The target is a DUF4174 domain-containing protein from Agarivorans, possibly just one domain of it.

Target sequence: MKQVIAAMLLSISGVAMSYPLDSDYWAHRSVLFFAPQQDHAVEQFLADEMRYRCQIQERDLVVVVMTPQQALGKTGPVASHGVSYLRDKYKVEDNKHIAVLIGKDGHEKHRWGATTNWQEVFEIIDAMPMRKQEMLNNTSVCSA

Starting antibody Fv, with heavy and light chains each numbered sequentially: VH: DVQLKQSGPGLVQPSQSLSITCTVSGFSLTDYSVHWVRQSPGKGLEWLGVILADGDVDYNAAFISRLTISKDNSKSQVFFKMNSLQANDTGIYYCGRGLGSSVIRYWGQGTSVTVSS VL: DIQMTQTTSSLSASLGDRVTISCRASQDVDFFVNWYQQKPDGTVKLLIYYASNLQSGVPSRFSGSGSGTDYSLTISNLEQEDIATYFCQQRHSGTLTFGGGTKLEIK

Modelled complex:
């Protein structure tokens, strides 16, 4: 109770206020889609993201699509460290398509390649403890 | 109905190759991953690798030098080939449909493999 | 690699009993623990995925719990068909690994 108050405040500051994107922990989940270039796989991913937008939004999922040079399209906050930082952090090989699912806790939950099975991604998210709690508090408004 | 049916030999001589075909039904290989696992008396269950929907393969590092996993989407078949078998490779080999890369949701019947010493 | 330890290799119980099988990971696996049943004939099926989610078609007497490094499978009201070996498994990161198994017998 003595010096601990100051230590608790420093601990809060030191608990990494930066989620892998430019956002706070517990605000949202993320899918990071890394591609070697803006190719057919990117176009298909973006079309599918639009198709499943309701289901994506109701899971608080932020989607970021990137080439080695830049983030593509309108994405949420791009990490202040830039695309190269994220590629290094997730060990993305230069000529591969890699997609990464990140939980609200900032931890990687799932990883896959160029083809996204969104129903599988949603099932993985919906199996997590925090998501199950969220579903108890909210009714889905999306058509499956 | 999801099914994975396995073919392959029961007896293999030392230094030979093991080939197993996993024929799947009830789902498309363009949508789901397929894992390979073996069970041996000495080491229990060991994961060998997974082939993803896009055809990329993630191998267990201990086996990568002698294991090839591939597939033919149009034939609904996944192929497992392991070279240079030795007596400690004796066991039951399974294929299984994944839920992502972390869960093996549906399992094949297993292929019993004996490598004579 | 993350090691999965099932310290109990064999367990005897009576029909109708509540049985708990434990599994410990060598590091935090963030609920990425699955449970499988292997029948004596070698057939394997998924029971529980992501620590606590019951696979479709699995009887509700099976349940899973745990967090961090410690996870368990519970069978309430043990039945004759539950004679099997039970394996935990993780793939939080790296190589997918299994526990050594717990063989359940009816006494």
């Amino acid at each position: 109770m003595k010096q601990v108050i100051a230590a608790m405040l420093l601990s809060i500051s030191g608990v990494a206020m930066s989620y892998p994107l430019d956002s706070d922990y517990w605000a949202h989940r993320s899918v990071l889609f890394f591609a070697p270039q803006q190719d057919h796989a990117v176009e298909q991913f973006l079309a599918d993201e639009m198709r499943y937008r309701c289901q994506i939004q109701e899971r608080d999922l932020v989607v970021v699509v990137m080439t080695p040079q830049q983030a593509l399209g309108k994405t949420g906050p791009v990490a202040s460290h830039g695309v190269s930082y994220l590629r290094d952090k997730y060990k993305v090989e230069d000529n591969k398509h890699i997609a990464v699912l990140i939980g609200k806790d900032g931890h990687e939950k799932h990883r896959w390649g160029a083809t996204t099975n969104w129903q599988e991604v949603f099932e993985i998210i919906d199996a997590m403890p925090m998501r199950k709690q969220e579903m108890l508090n909210n009714t889905s408004v999306c058509s499956a | 109905d999801v099914q994975l049916k396995q073919s392959g030999p029961g007896l293999v001589q030392p230094s030979q190759s093991l080939s197993i075909t996993c024929t799947v039904s009830g789902f498309s290989l363009t949508d789901y991953s397929v894992h390979w696992v073996r069970q041996s008396p000495g080491k229990g269950l060991e994961w060998l690798g997974v082939i993803l929907a896009d055809g990329d393969v993630d191998y267990n590092a201990a086996f990568i030098s002698r294991l090839t996993i591939s597939k033919d989407n149009s034939k609904s078949q996944v192929f497992f080939k392991m070279n240079s078998l030795q007596a400690n490779d004796t066991g039951i080999y399974y294929c299984g449909r994944g839920l992502g890369s972390s869960v093996i949701r549906y399992w094949g019947q297993g292929t019993s493999v004996t490598v004579s010493s | 690699d993350i090691q999965m330890t099932q310290t109990t290799s064999s367990l005897s119980a009576s029909l109708g009993d509540r049985v708990t099988i434990s599994c410990r990971a060598s590091q935090d696996v963030d609920f990425f623990v699955n449970w499988y049943q292997q029948k004596p004939d070698g057939t394997v099926k998924l029971l529980i995925y992501y620590a606590s989610n019951l696979q479709s078609g699995v009887p509700s007497r099976f349940s899973g719990s745990g967090s961090g490094t410690d996870y368990s499978l519970t069978i309430s009201n043990l039945e004759q068909e539950d004679i099997a070996t039970y394996f935990c498994q993780q793939r939080h990161s790296g190589t997918l690994t299994f526990g050594g198994g717990t063989k359940l017998e009816i006494k």

All structures and binding effects here are model predictions, and experiments might show something different.

Heavy G100, in CDR-H3, hydrogen-bonds through its backbone to E120 on a target helix. If the G100→K mutant were made, would it lose its grip? Yes, its predicted grip loosens greatly, and no reliable bound arrangement emerges. Lysine might seem a natural partner for glutamate, but the loop probably lies too close to the target here to admit a long side chain. The starting sequence remains the working design.

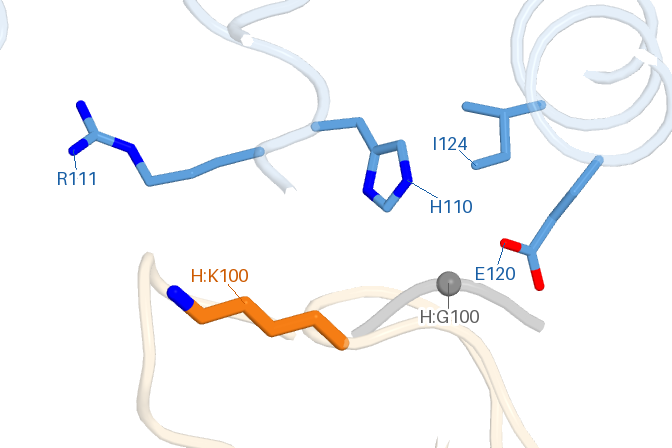
Heavy G100→K laid onto the earlier design's pose near target H110, R111, E120 and I124, with the old side chain gray, the new one orange and target residues blue. The close-ups each come from a single predicted structure, whose polar contacts are dashed; the text counts only contacts that most of the models share.

Heavy G98, in the same loop, only grazes target E120. If G98→P were made, would binding suffer? Yes, predicted binding suffers badly, and the model cannot place the antibody with confidence. So faint a contact hardly explains the loss. Proline restricts the backbone where glycine leaves it free, so the edit may distort the stretch of CDR-H3 that faces the target.

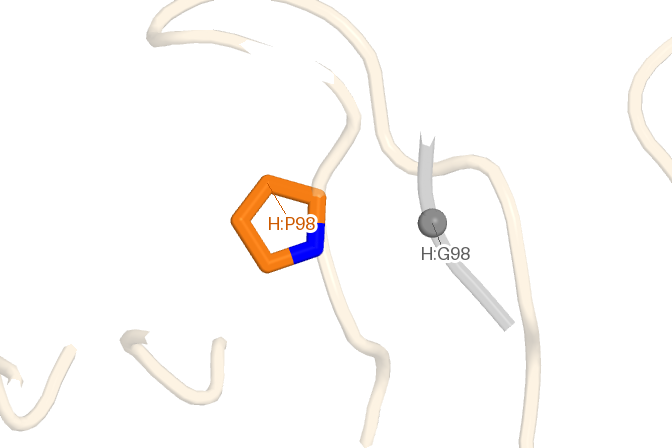
Heavy G98→P, with no target residue close enough to be drawn.

Heavy D54, in CDR-H2, hydrogen-bonds to the backbone of A114 in a target loop. Is the D54→S mutant likely to gain or lose affinity? It is predicted to lose a great deal, with no dependable complex to inspect. Serine can form hydrogen bonds too, but it is shorter and uncharged, and may be unable to take over the carboxylate's hold on that backbone.

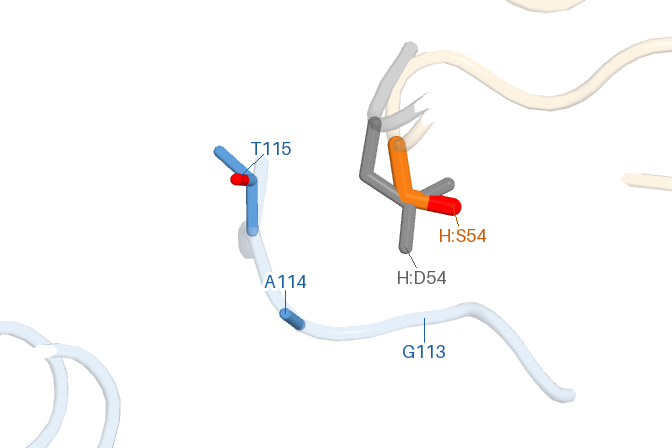
Heavy D54→S beside target G113, A114 and T115.

Heavy G100→S puts a small polar side chain on the glycine whose backbone bonds to target E120. Would one expect this mutant to bind less well than the working design? Yes, much weaker binding is predicted, and its placement is uncertain. Since serine fares as lysine does, length and charge cannot be the whole problem. Perhaps no side chain fits, or the loop needs a backbone shape that glycine adopts most easily.

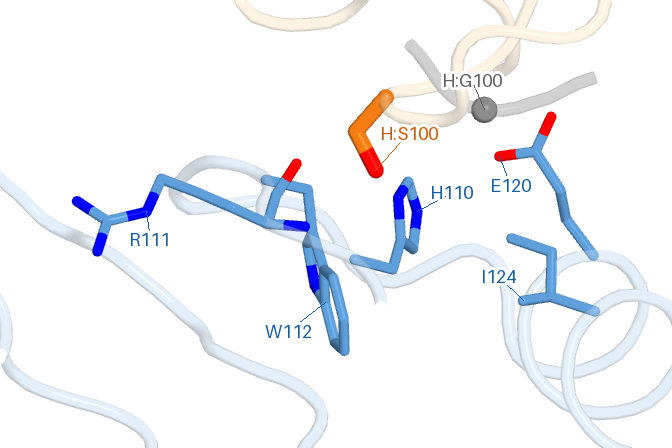
Heavy G100→S laid onto the earlier design's pose, with target H110, R111, W112, E120 and I124.

Heavy V57, in CDR-H2, has no lasting contact with the target. Would its replacement in V57→T loosen the antibody's grip? No, the predicted grip stays about the same. Threonine makes no lasting contact either, and its branched shape resembles valine's, so the interface probably feels little difference. The working design keeps valine.

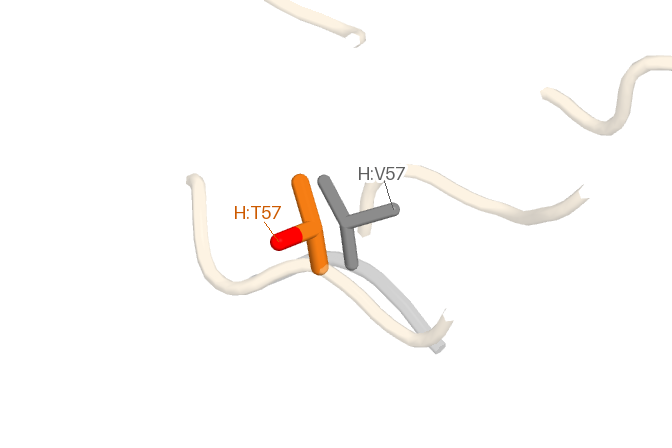
Heavy V57→T, with no target residue near enough to appear.

Heavy G100→N offers an amide side chain at the site of the backbone bond to target E120. Would binding suffer? Yes, it is predicted to suffer severely, again without a trustworthy bound structure. Asparagine often tolerates the unusual backbone angles that glycine favors, yet it cannot stand in here. Taken with lysine and serine, this suggests a lack of room, though a strict need for glycine's flexibility remains possible.

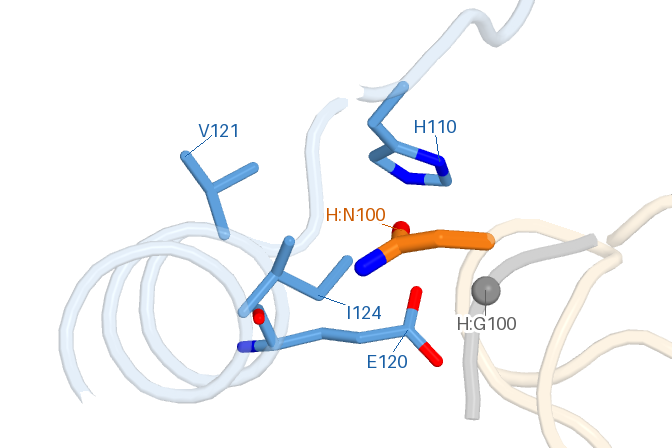
Heavy G100→N laid onto the earlier design's pose, with target H110, E120, V121 and I124.

Light Y50, in CDR-L2, rests against target I124, A127 and M128. Should we expect the Y50→E mutant to gain affinity or lose it? The prediction is a large loss, and the antibody finds no convincing position on the target. Those target side chains are nonpolar and suit a broad aromatic ring. Glutamate would cover less of them and bring a charge that is costly to bury.

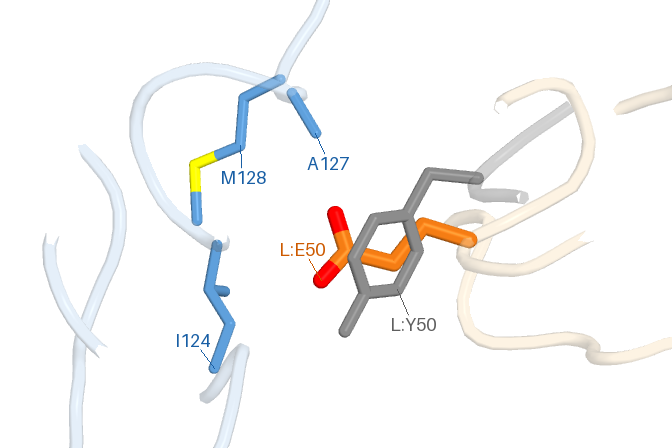
Light Y50→E next to target I124, A127 and M128.

Heavy L99, in CDR-H3, lies against E120, E123 and I124 on the target helix. Would one anticipate weaker predicted binding from L99→N? Yes, far weaker binding is predicted, and the model settles on no clear complex. Asparagine is close to leucine in size but is polar. The likely inference is that this site wants a hydrocarbon surface against the isoleucine and the carbon stems of the glutamates.

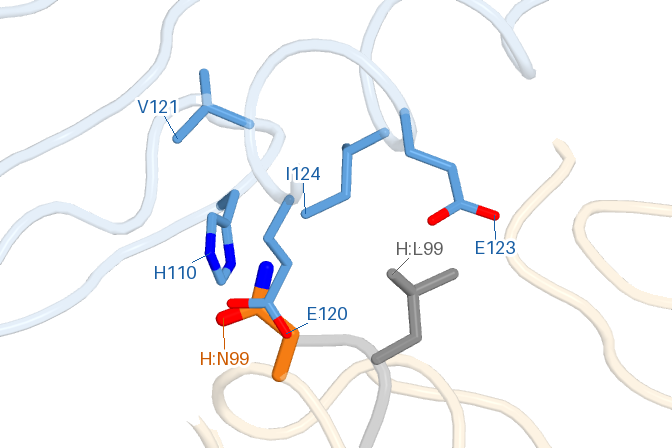
Heavy L99→N laid onto the earlier design's pose, among target H110, E120, V121, E123 and I124.

Light F31, in CDR-L1, sits against target P129. If the F31→Y mutant were made, would it lose grip? No, its predicted grip tightens, and it becomes the working design. Tyrosine still sits against P129, preserving the favorable pairing of an aromatic face with a proline ring. The added hydroxyl may suit a partly exposed site, but it shows no new bond, so the contacts do not explain the gain.

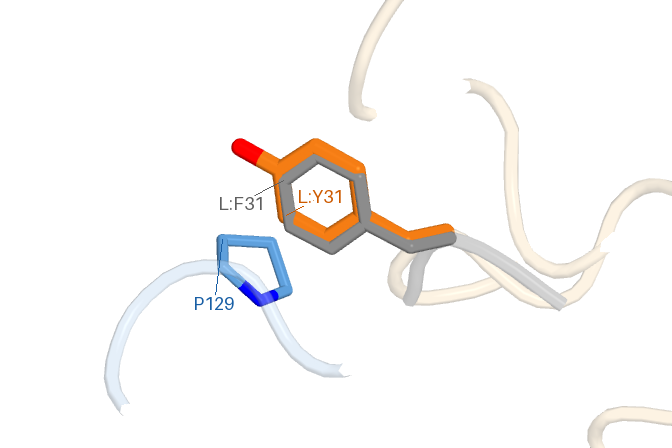
Light F31→Y against target P129.

Heavy Y32, in CDR-H1, brushes target N117 and E120. If Y32→N were added to the working design, would binding suffer? Yes, predicted binding declines, and the edit is set aside. Asparagine brushes only N117, and contacts shift elsewhere. Heavy D54 now leans on target A114, heavy L99 regains a contact with target E120 that the working design lacks, and light Y49 hydrogen-bonds to target E123. Meanwhile light Y49 leaves target A127 and light Y50 leaves target I124. The tyrosine may help seat the whole antibody, and the new contacts apparently do not repay the lost nonpolar ones.

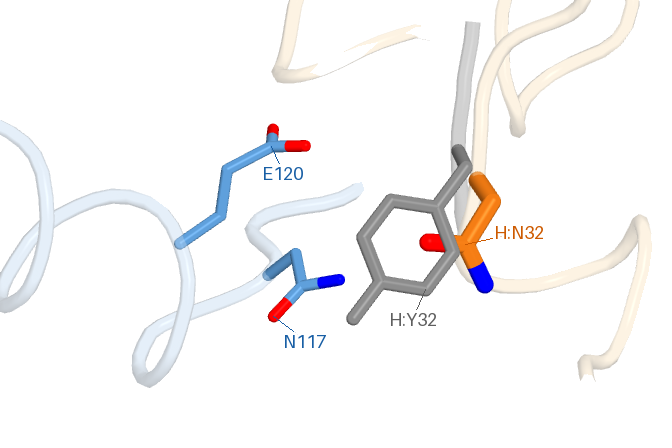
Heavy Y32→N near target N117 and E120.

Light Y31 now supplies the ring against target P129. Is Y31→S likely to raise affinity or lower it? It is predicted to lower it sharply, and the modelled complex becomes unreliable. Serine keeps a hydroxyl but discards the ring. With phenylalanine and tyrosine both accepted, the aromatic surface appears to be what this position chiefly contributes.

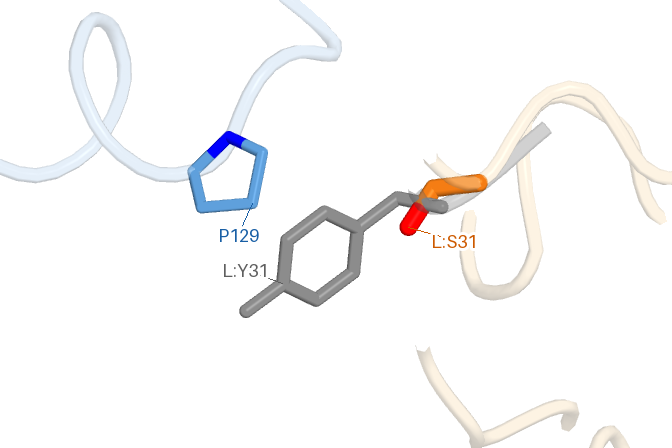
Light Y31→S beside target P129.

In the working design, heavy L99 nestles against target E123 and I124. Would one expect the L99→R mutant to bind less well? Yes, a steep drop is predicted, with no well-defined bound arrangement. Arginine could in principle pair with a nearby glutamate, but it is long and carries a charge into a spot beside isoleucine. As with asparagine, giving up leucine's compact nonpolar surface seems to be the cost.

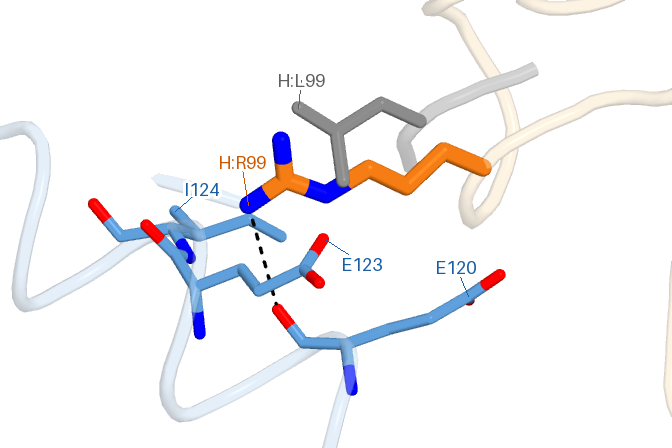
Heavy L99→R with target E120, E123 and I124.

Heavy D56, in CDR-H2, forms a salt bridge with K96 in a target loop. Would the D56→W mutant hold the target more loosely? Yes, its modelled hold is far looser, and where it would sit is unclear. Tryptophan removes the negative charge that complements the lysine and adds considerable bulk. Either could be responsible, and this mutant cannot separate them.

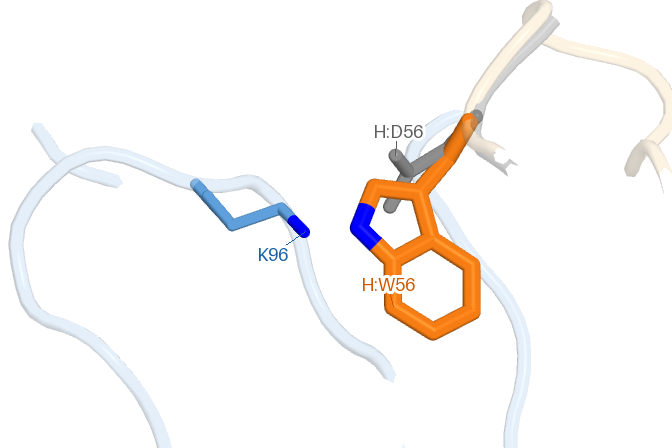
Heavy D56→W laid onto the earlier design's pose, near target K96.

Light S52, in CDR-L2, hydrogen-bonds to K132 in a helical part of the target. If S52→R were made, would binding suffer? Yes, it is predicted to weaken, so the edit is not kept. Arginine makes no persistent contact with the target. It cannot accept a hydrogen bond from lysine as serine does, and the like charges probably keep the side chains apart.

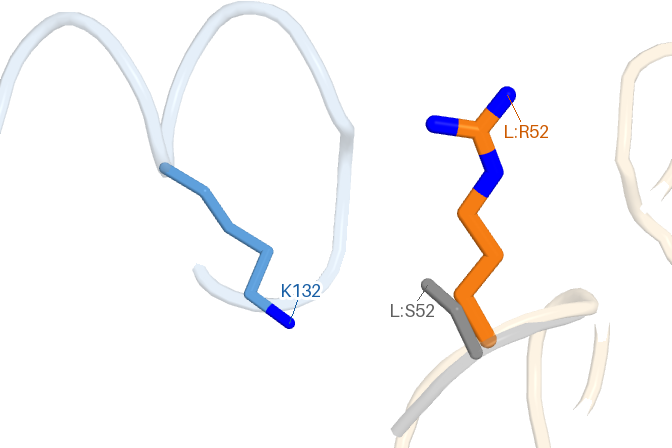
Light S52→R near target K132.

Heavy S101, in CDR-H3, lightly touches H110 and R111 on a target strand. Which way is affinity likely to move with S101→R? It is predicted to fall a long way. The arginine does hydrogen-bond to the backbone of target R111, and heavy L99 picks up target E120, while heavy D54 loses contact with target G113. These changes do not readily explain so large a drop. A bulky cation may be awkward beside the target's own arginine, and a new hydrogen bond is no guarantee of a better design.

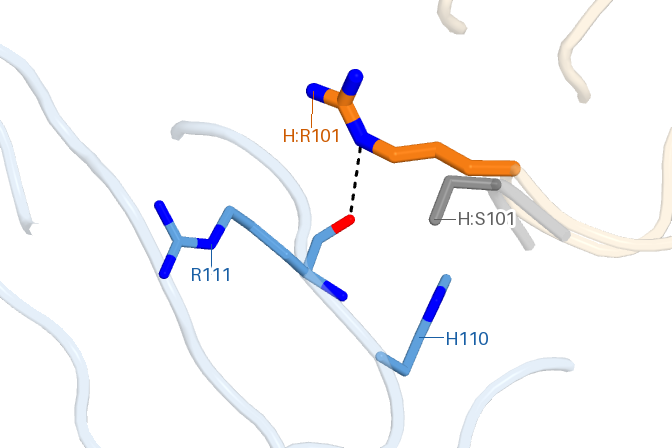
Heavy S101→R alongside target H110 and R111.

Light Y31→E exchanges the ring lying on target P129 for a carboxylate. Would one anticipate weaker predicted binding than the working design's? Yes, the computed binding is much weaker, and the model offers no credible placement. Proline has no charge to complement glutamate. Together with serine, this supports the idea that the site needs a broad, flat, largely nonpolar face.

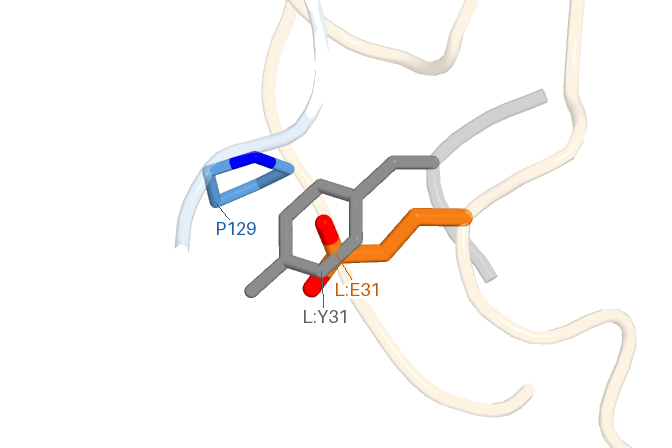
Light Y31→E beside target P129.

Light S52→D places an acid where serine hydrogen-bonds to target K132. Would this mutant lose grip on the target? No, its predicted grip tightens, and the edit joins light F31→Y in the working design. Aspartate forms a salt bridge with K132. Charge complementarity is the likely reason, and it fits the whole series: negative aspartate does better than neutral serine, which does better than positive arginine.

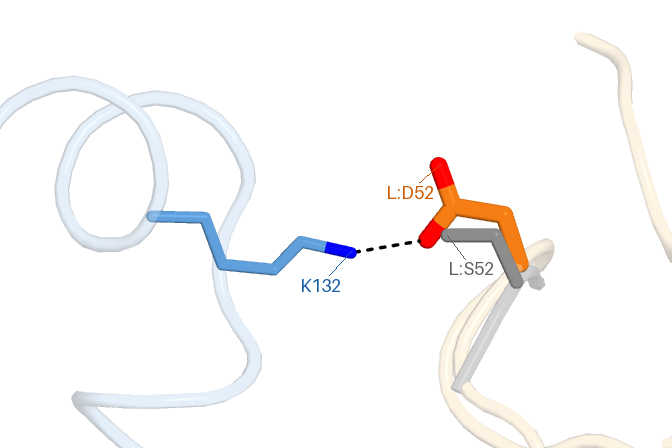
Light S52→D with target K132.

The best design overall therefore carries light F31→Y and light S52→D, with the heavy chain unchanged. It is predicted to bind far better than the starting antibody, although confidence in its modelled interface is only moderate.

Final sequence: VH: DVQLKQSGPGLVQPSQSLSITCTVSGFSLTDYSVHWVRQSPGKGLEWLGVILADGDVDYNAAFISRLTISKDNSKSQVFFKMNSLQANDTGIYYCGRGLGSSVIRYWGQGTSVTVSS VL: DIQMTQTTSSLSASLGDRVTISCRASQDVDYFVNWYQQKPDGTVKLLIYYADNLQSGVPSRFSGSGSGTDYSLTISNLEQEDIATYFCQQRHSGTLTFGGGTKLEIK

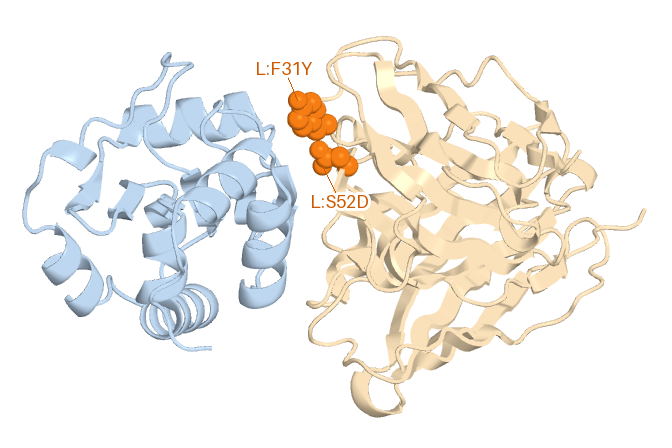
The whole final complex, with the target pale blue, the antibody pale orange and the side chains that differ from the start as orange spheres.

What, then, does this target want from a binder? Along its helical surface, the predictions favor nonpolar and aromatic cover: leucine at heavy 99 against target E123 and I124, tyrosine at light 50 against target I124 and A127, and a ring at light 31, preferably tyrosine, against target P129. They also favor tyrosine at heavy 32 beside target E120, glycine at heavy 98 and 100, and serine over arginine at heavy 101.

Around that core, the predictions favor well-placed aspartates, at light 52 for target K132, heavy 56 for target K96 and heavy 54 for the backbone of target A114. Other modelled contacts were never tested by an edit, including the salt bridges from heavy R105 to target E123 and from light D30 to target K109, and the hydrogen bonds from light N53 to target A127 and K132.

The predictions argue against small polar or charged replacements at the nonpolar contacts, a side chain at heavy 100, proline at heavy 98 and a positive charge facing target K132. They favor keeping the close fit of CDR-H3 and refining its surroundings, with a ring for the target's proline and acids for its lysines.